An aspartate stood out on one face of the target, a four helix bundle protein from Bacteroidota. It offered a negative charge and a ready hydrogen-bond acceptor in a largely helical site rich in lysine and arginine. A series of nanobody variants was ranked against this surface. Every structure and every effect on binding described here was computed, and none was measured.

Target sequence: MFDFEKLDVYTVVKDQNNKVIRFLNSNQEIDALLKDYWKKSSLSSVLNLAGGTGRKNTEEKKDFLISARDNIFECASILQTIKDLEWVDEILYQELYEGYEKASKMLLGMYRSYNKREYERQPVPQEENFNL

Starting nanobody: QVQLQESGGGLVQAGGSLRLSCAAAGQTNMLYNPGWFRQAPGKEREFVGTMSWGLLKTYYADSVKGRFIISRDNAKNTVYLQMNSLKPEDTAVYYCAAAAQTSKDPEHYDYWGQGTQVTVSS

A model of the two together, with the target as the first chain:
Amino acid sequence: MFDFEKLDVYTVVKDQNNKVIRFLNSNQEIDALLKDYWKKSSLSSVLNLAGGTGRKNTEEKKDFLISARDNIFECASILQTIKDLEWVDEILYQELYEGYEKASKMLLGMYRSYNKREYERQPVPQEENFNL
Amino acid sequence: QVQLQESGGGLVQAGGSLRLSCAAAGQTNMLYNPGWFRQAPGKEREFVGTMSWGLLKTYYADSVKGRFIISRDNAKNTVYLQMNSLKPEDTAVYYCAAAAQTSKDPEHYDYWGQGTQVTVSS
Repeated sequence: MFDFEKLDVYTVVKDQNNKVIRFLNSNQEIDALLKDYWKKSSLSSVLNLAGGTGRKNTEEKKDFLISARDNIFECASILQTIKDLEWVDEILYQELYEGYEKASKMLLGMYRSYNKREYERQPVPQEENFNL
Repeated sequence: QVQLQESGGGLVQAGGSLRLSCAAAGQTNMLYNPGWFRQAPGKEREFVGTMSWGLLKTYYADSVKGRFIISRDNAKNTVYLQMNSLKPEDTAVYYCAAAAQTSKDPEHYDYWGQGTQVTVSS
């Protein structure tokens, strides 16, 4: 069992990517370059999240979480353009928007958890208290 | 930072019910998954249940499944543990906790409350 398979956020991001790939493969209205950008950003969010779980260095883990979240923001921005151009119906738009918002918040939570643990794992040496 | 405070513990007869509350404070408290743990005297801290807000799923230890129910009131930033059909072996200090990823392992929880005592008499 891979480490990323244990993460709730991996399920959310992977399922979002699958929804986007299925939508784009069946859609004939959206510009081909924009489809290509969206597919690449969506997959990159999954791959950065998965790859980060293989790192032992906490700073590297956090960098991969940042990269995954950056790709989620790129996808959300592309989705706004798709909506403004009326290339997606309102129901699917809302579903994808909520999925990106959820994924972004979960990735932020994971990032903050690594920050908290890294700080606690590097205790500042305390001066011994001298007897009063 | 997420600060957690349990309440609602007390003494109850076997077969009775209690509802524990876990009040949360902090800007990112809604980004964490709540967990409930308990510790009886002389025993290790034991997983009770957790709720994944991302997957909308709730998980329970086998010993409490069907009797305990986790719920959340987002408006109050409060998580509840409804404990029904209580048994003397449910006697413990109950802790609420928060983690970015759900887990049965207490080491994965970043934030903890101070605990509330639950005592179930025969």

Numbering runs sequentially along each chain, with no antibody scheme, and all mutations were in the nanobody. At the start, its CDR2 and CDR3 loops converged on that aspartate, target D8, while CDR1 lay against target K105 and L108.

## Round 1: position 100

The mutation was A to Q at position 100, a CDR3 alanine resting on target G109 and M110. Predicted affinity decreased sharply. No reliable binding pose emerged, but glycine leaves a helix backbone exposed, and such a close approach probably had no room for glutamine.

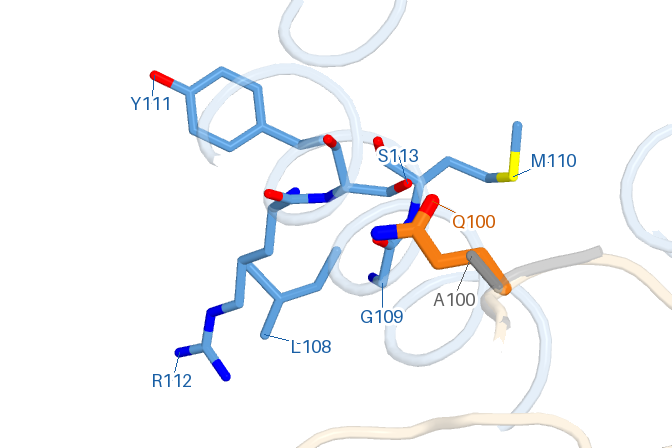
A to Q at position 100 is overlaid on the earlier pose, with the old side chain gray, the new one orange and target residues, including G109 and M110, blue. Each close-up shows one of several predicted models, with close polar atoms joined by dashes; a bond that most other predictions lack is treated as absent in the text.

## Round 2: positions 100 and 110

A to H at position 100 came with D to Y at position 110. The alanine touched target G109 and M110, while the CDR3 aspartate hydrogen-bonded to target S113, lay against K116 and formed a salt bridge with R117. The pair was predicted to diminish binding greatly. The complex could not be modelled with confidence; crowding, loss of the charge pair or both may have been responsible.

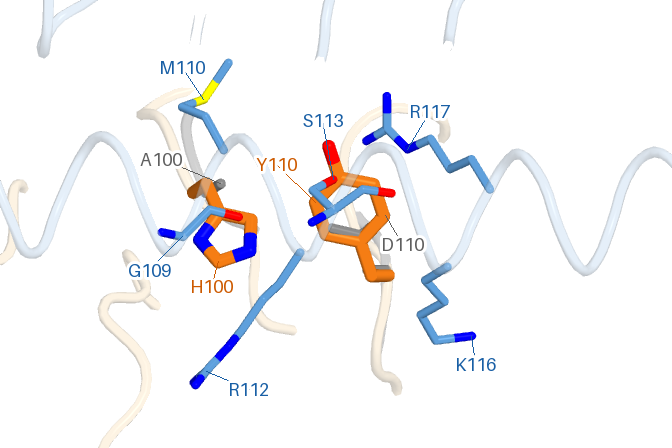
A to H at position 100 and D to Y at position 110 are overlaid on the earlier pose near target G109, M110, S113 and R117.

## Round 3: position 55

In CDR2, L to R at position 55 replaced a leucine that leaned on target D8 and T11. Predicted affinity fell steeply, leaving the pose uncertain. Arginine might have paired with the aspartate, but this spot apparently suited a shorter, nonpolar side chain.

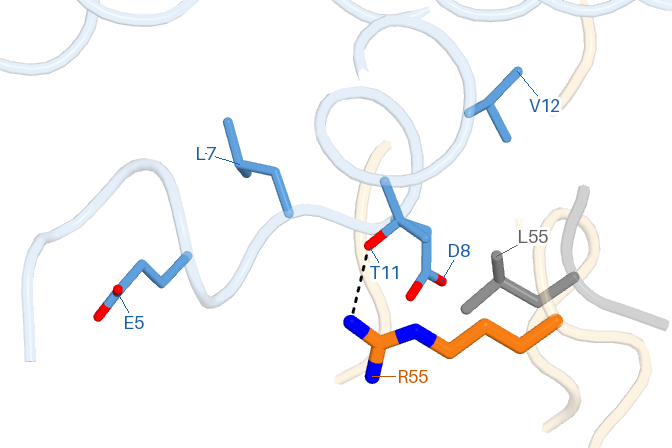
L to R at position 55 is shown beside target D8, T11 and V12.

## Round 4: positions 101 and 102

This round combined Q to N at position 101 with T to L at position 102. Both CDR3 residues hydrogen-bonded to target D8, and the glutamine also bonded to the backbone of target K6 and D8 and nestled against L7. A large decrease in predicted affinity followed, with no dependable pose. Asparagine has less reach and leucine has no hydroxyl, so either could have broken this polar network.

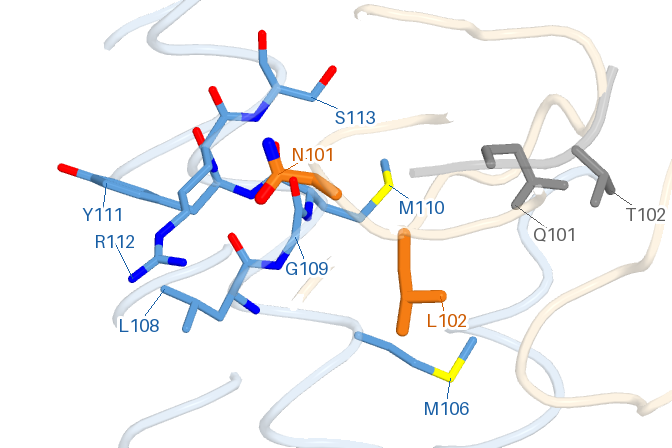
Q to N at position 101 and T to L at position 102 are overlaid on the earlier pose, with target M106, G109 and M110 drawn.

## Round 5: positions 31 and 111

L to I at position 31 was paired with Y to G at position 111. The CDR1 leucine touched target K105 and L108, and the CDR3 tyrosine lay along target K116. Together the mutations were predicted to diminish binding severely. The nanobody's placement became unclear, perhaps through altered branching, the missing ring or a more flexible loop.

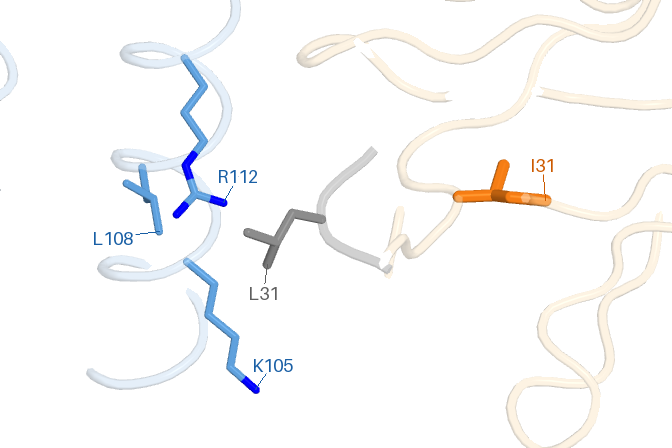
L to I at position 31 is overlaid on the earlier pose beside target K105, L108 and R112.

## Round 6: positions 29 and 30

N to D at position 29 and M to F at position 30 changed CDR1 residues that had no consistent contact with the target. Predicted affinity increased, making this the best design so far.

Binder D29 formed a salt bridge with target R112 and touched L108, while binder F30 covered target L108, G109 and R112. Binder L31 traded target L108 for M106 and gained a backbone hydrogen bond to K105, although binder T102 lost its bond to target D8. Charge pairing and aromatic packing were both plausible contributors, but they were not tested separately.

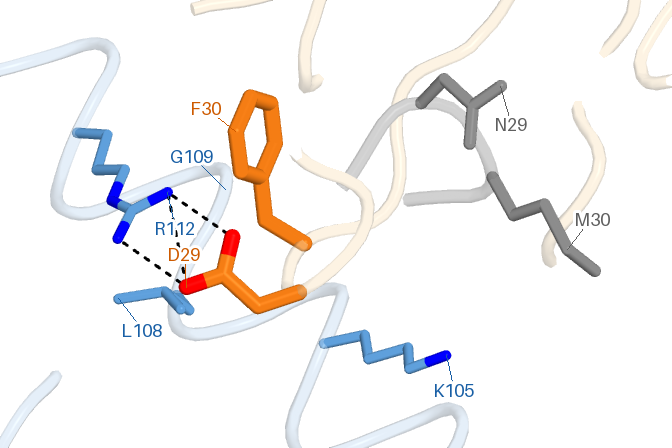
N to D at position 29 and M to F at position 30 appear near target L108, G109 and R112, with the old binder overlaid on the new pose.

## Round 7: position 108

H to E at position 108 replaced a CDR3 histidine that by then only grazed target R117. The mutation was predicted to boost binding and joined D29 and F30 in the best design so far.

The glutamate made a salt bridge and a backbone hydrogen bond with target R117, probably because a carboxylate complements arginine better than a mostly neutral histidine does. Elsewhere, binder T102 regained its bond to target D8, and binder L31 lost contact with target M106.

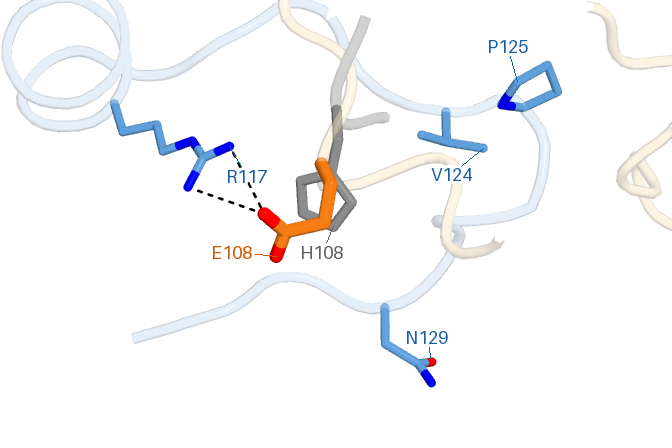
H to E at position 108 is shown with target R117, V124, P125 and N129.

## Round 8: position 106

P to D at position 106 altered a CDR3 proline with no lasting target contact. Predicted affinity decreased greatly, and no clear pose remained. Contacts did not explain this, though proline may have helped hold the loop in shape.

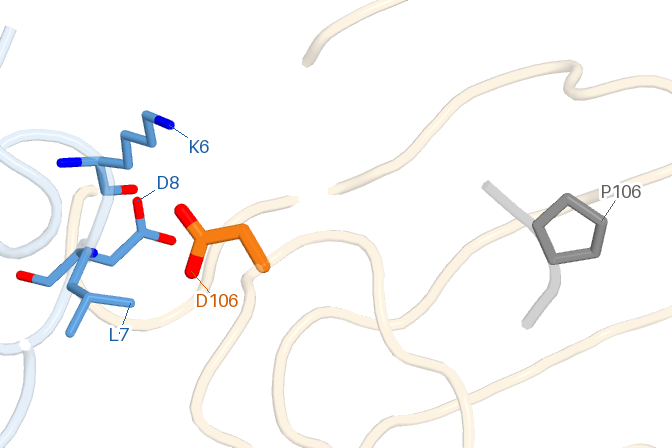
P to D at position 106 is overlaid on the earlier pose with target K6, L7 and D8.

## Round 9: positions 109 and 110

Y to E at position 109 accompanied D to Y at position 110. The old tyrosine had no regular target partner, whereas the aspartate engaged target S113, K116 and R117. The combination was predicted to diminish binding sharply and gave no trustworthy pose. As in round 2, losing the salt bridge was a plausible cause, but position 110 never changed alone.

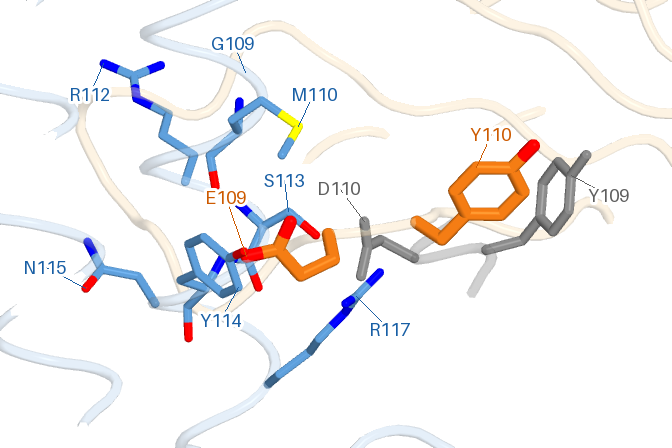
Y to E at position 109 and D to Y at position 110 are overlaid on the earlier pose near target R112, S113 and R117.

## Round 10: position 52

S to K at position 52 removed a CDR2 serine hydrogen-bonded to target D8. Predicted affinity dropped far below that of the best design so far, and the pose was unresolved. As in round 3, a long cationic side chain probably did not fit beside the aspartate.

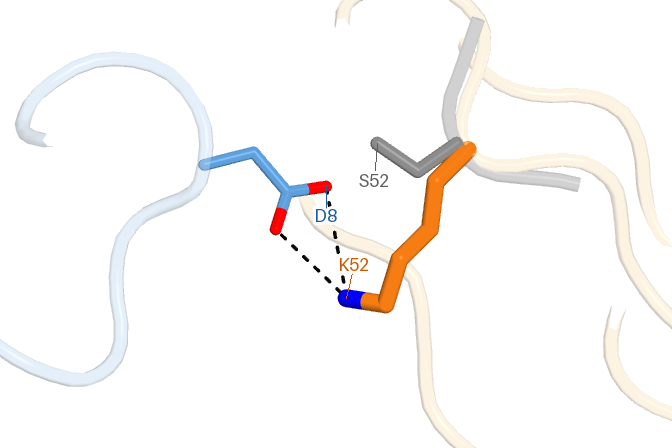
S to K at position 52 is shown with target D8.

## Round 11: positions 54 and 55

G to A at position 54 was combined with L to R at position 55. The glycine made a backbone hydrogen bond to target K102, and the leucine touched target D8 and T11. Predicted affinity decreased steeply, without a credible pose. The arginine alone had been very costly in round 3, so the alanine's effect remained unknown.

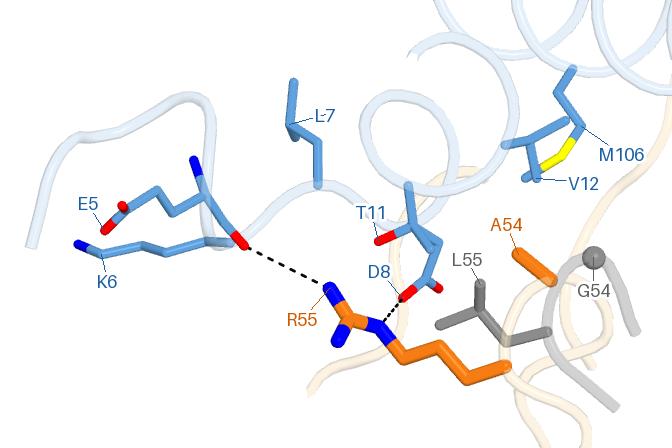
G to A at position 54 and L to R at position 55 are shown with target D8, T11 and M106.

## Round 12: positions 33 and 106

N to R at position 33 came with P to D at position 106. The CDR1 asparagine just brushed target D8, and the proline had no stable target contact. These mutations were predicted to diminish binding greatly, and the docking was uncertain. Round 8 suggested that replacing the proline was enough to account for this.

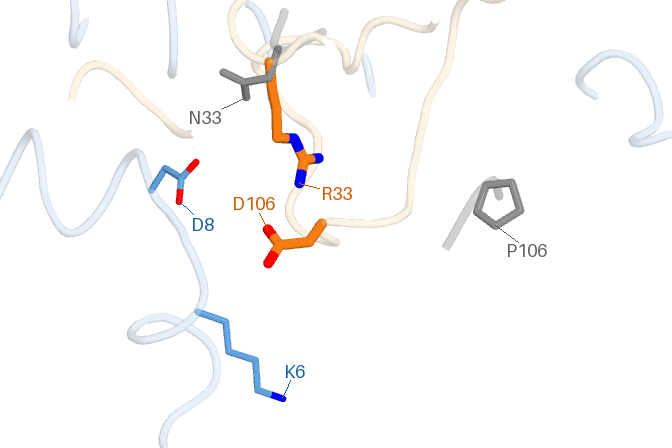
N to R at position 33 and P to D at position 106 are overlaid on the earlier pose near target K6 and D8.

## Round 13: positions 29 and 31

The mutations were D to V at position 29 and L to I at position 31. The aspartate paired with target R112, while the leucine held target K105 through packing and a backbone hydrogen bond. Predicted affinity decreased by a wide margin.

The pose shifted, and neither new residue kept a consistent contact. Binder F30 left target L108, G109 and R112, while binder Y32 and W53 settled on target K105, the tryptophan also reaching M106. The lost charge or the β-branched side chains may have unseated CDR1.

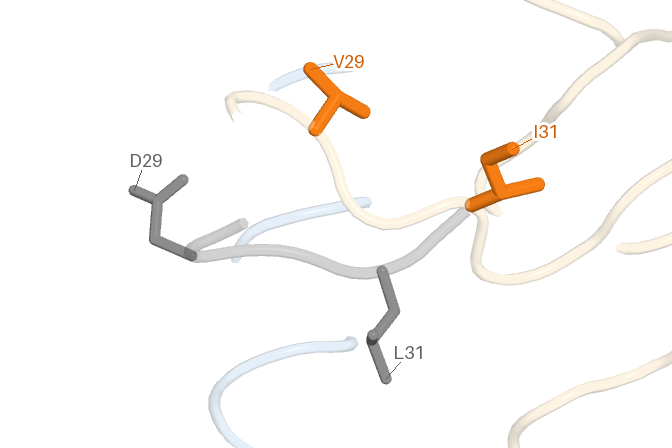
D to V at position 29 and L to I at position 31 are shown with the old binder overlaid on the new pose and no target residue near enough to draw.

## Round 14: positions 31 and 52

L to D at position 31 and S to A at position 52 changed residues that engaged target K105 and D8, respectively. The pair was predicted to diminish binding strongly. Binder D31 kept the leucine's contacts, but A52 scarcely reached target D8. The missing serine hydrogen bond was thus a likely cause, although a cost from the new aspartate could not be excluded.

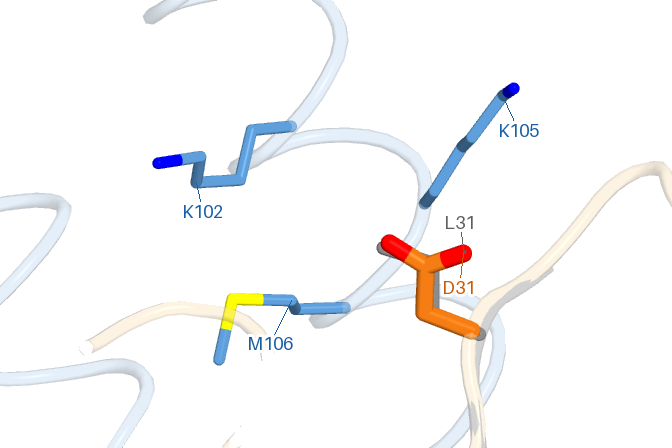
L to D at position 31 is shown beside target K102, K105 and M106.

## Round 15: positions 30 and 31

F to Y at position 30 was joined by L to E at position 31. The phenylalanine covered target L108, G109 and R112, and the leucine held target K105. Predicted affinity increased, and this variant became the best design so far.

Binder Y30 lay against target K102 and K105. Binder E31 stretched along target K105, L108 and G109 and took over the salt bridge to R112 from binder D29, while binder A100 regained contact with target G109. Glutamate, being longer than aspartate, may have been able both to pack and to reach the arginine, though its contribution could not be separated from the tyrosine's.

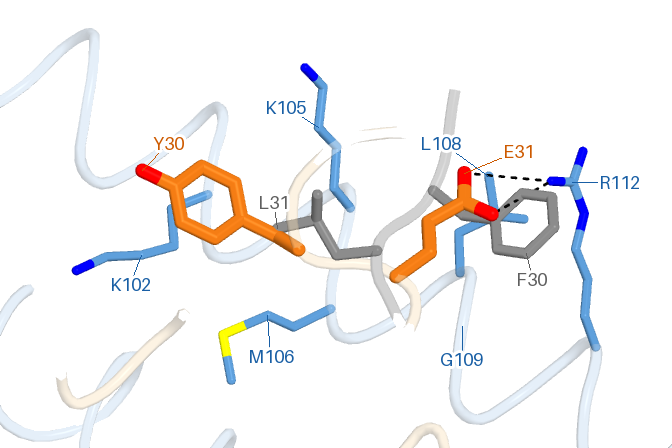
F to Y at position 30 and L to E at position 31 are shown with target K102, K105, L108 and R112.

## Round 16: positions 29 and 54

D to G at position 29 accompanied G to Q at position 54. The aspartate now only skimmed target K105, while the old glycine kept its backbone bond to target K102. Predicted affinity decreased heavily, and no convincing pose was found. Glutamine may have strained or crowded the CDR2 turn, or the new glycine may have loosened CDR1.

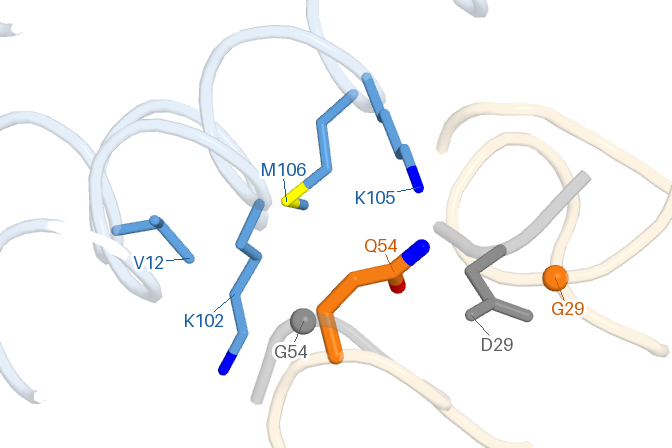
D to G at position 29 and G to Q at position 54 are shown with target V12, K102, K105 and M106.

## What the predictions favored

The best design overall came from round 15. It differed from the start by D29, Y30, E31 and E108, and its predicted affinity was far higher, with a confidently modelled interface.

Final nanobody: QVQLQESGGGLVQAGGSLRLSCAAAGQTDYEYNPGWFRQAPGKEREFVGTMSWGLLKTYYADSVKGRFIISRDNAKNTVYLQMNSLKPEDTAVYYCAAAAQTSKDPEEYDYWGQGTQVTVSS

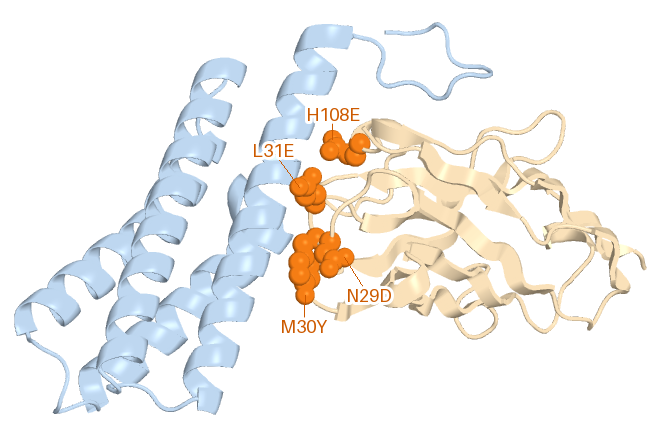
The whole final complex is shown with the target pale blue, the binder pale orange and the side chains that differ from the start as orange spheres.

The predictions favored acidic side chains within reach of the target's arginines: binder E31 for R112, and binder E108 and D110 for R117. Aromatic rings accompanied them, with binder Y30 against target K102 and K105 and binder Y111 against target K116. Target D8 was best served by neutral partners, namely hydrogen bonds from binder S52, Q101 and T102 and packing from L55. Small residues suited the close approaches, with binder A100 over target G109 and M110 and, less certainly, binder G54 beside target K102.

The clearest things to avoid, each tested alone, were long positive side chains at binder positions 52 and 55, a residue as large as glutamine at 100, and aspartate in place of the proline at 106. Variants that removed the acid at binder position 110, altered 101 and 102, or put isoleucine at 31 also had much lower predicted affinity, but that evidence came only from paired mutations.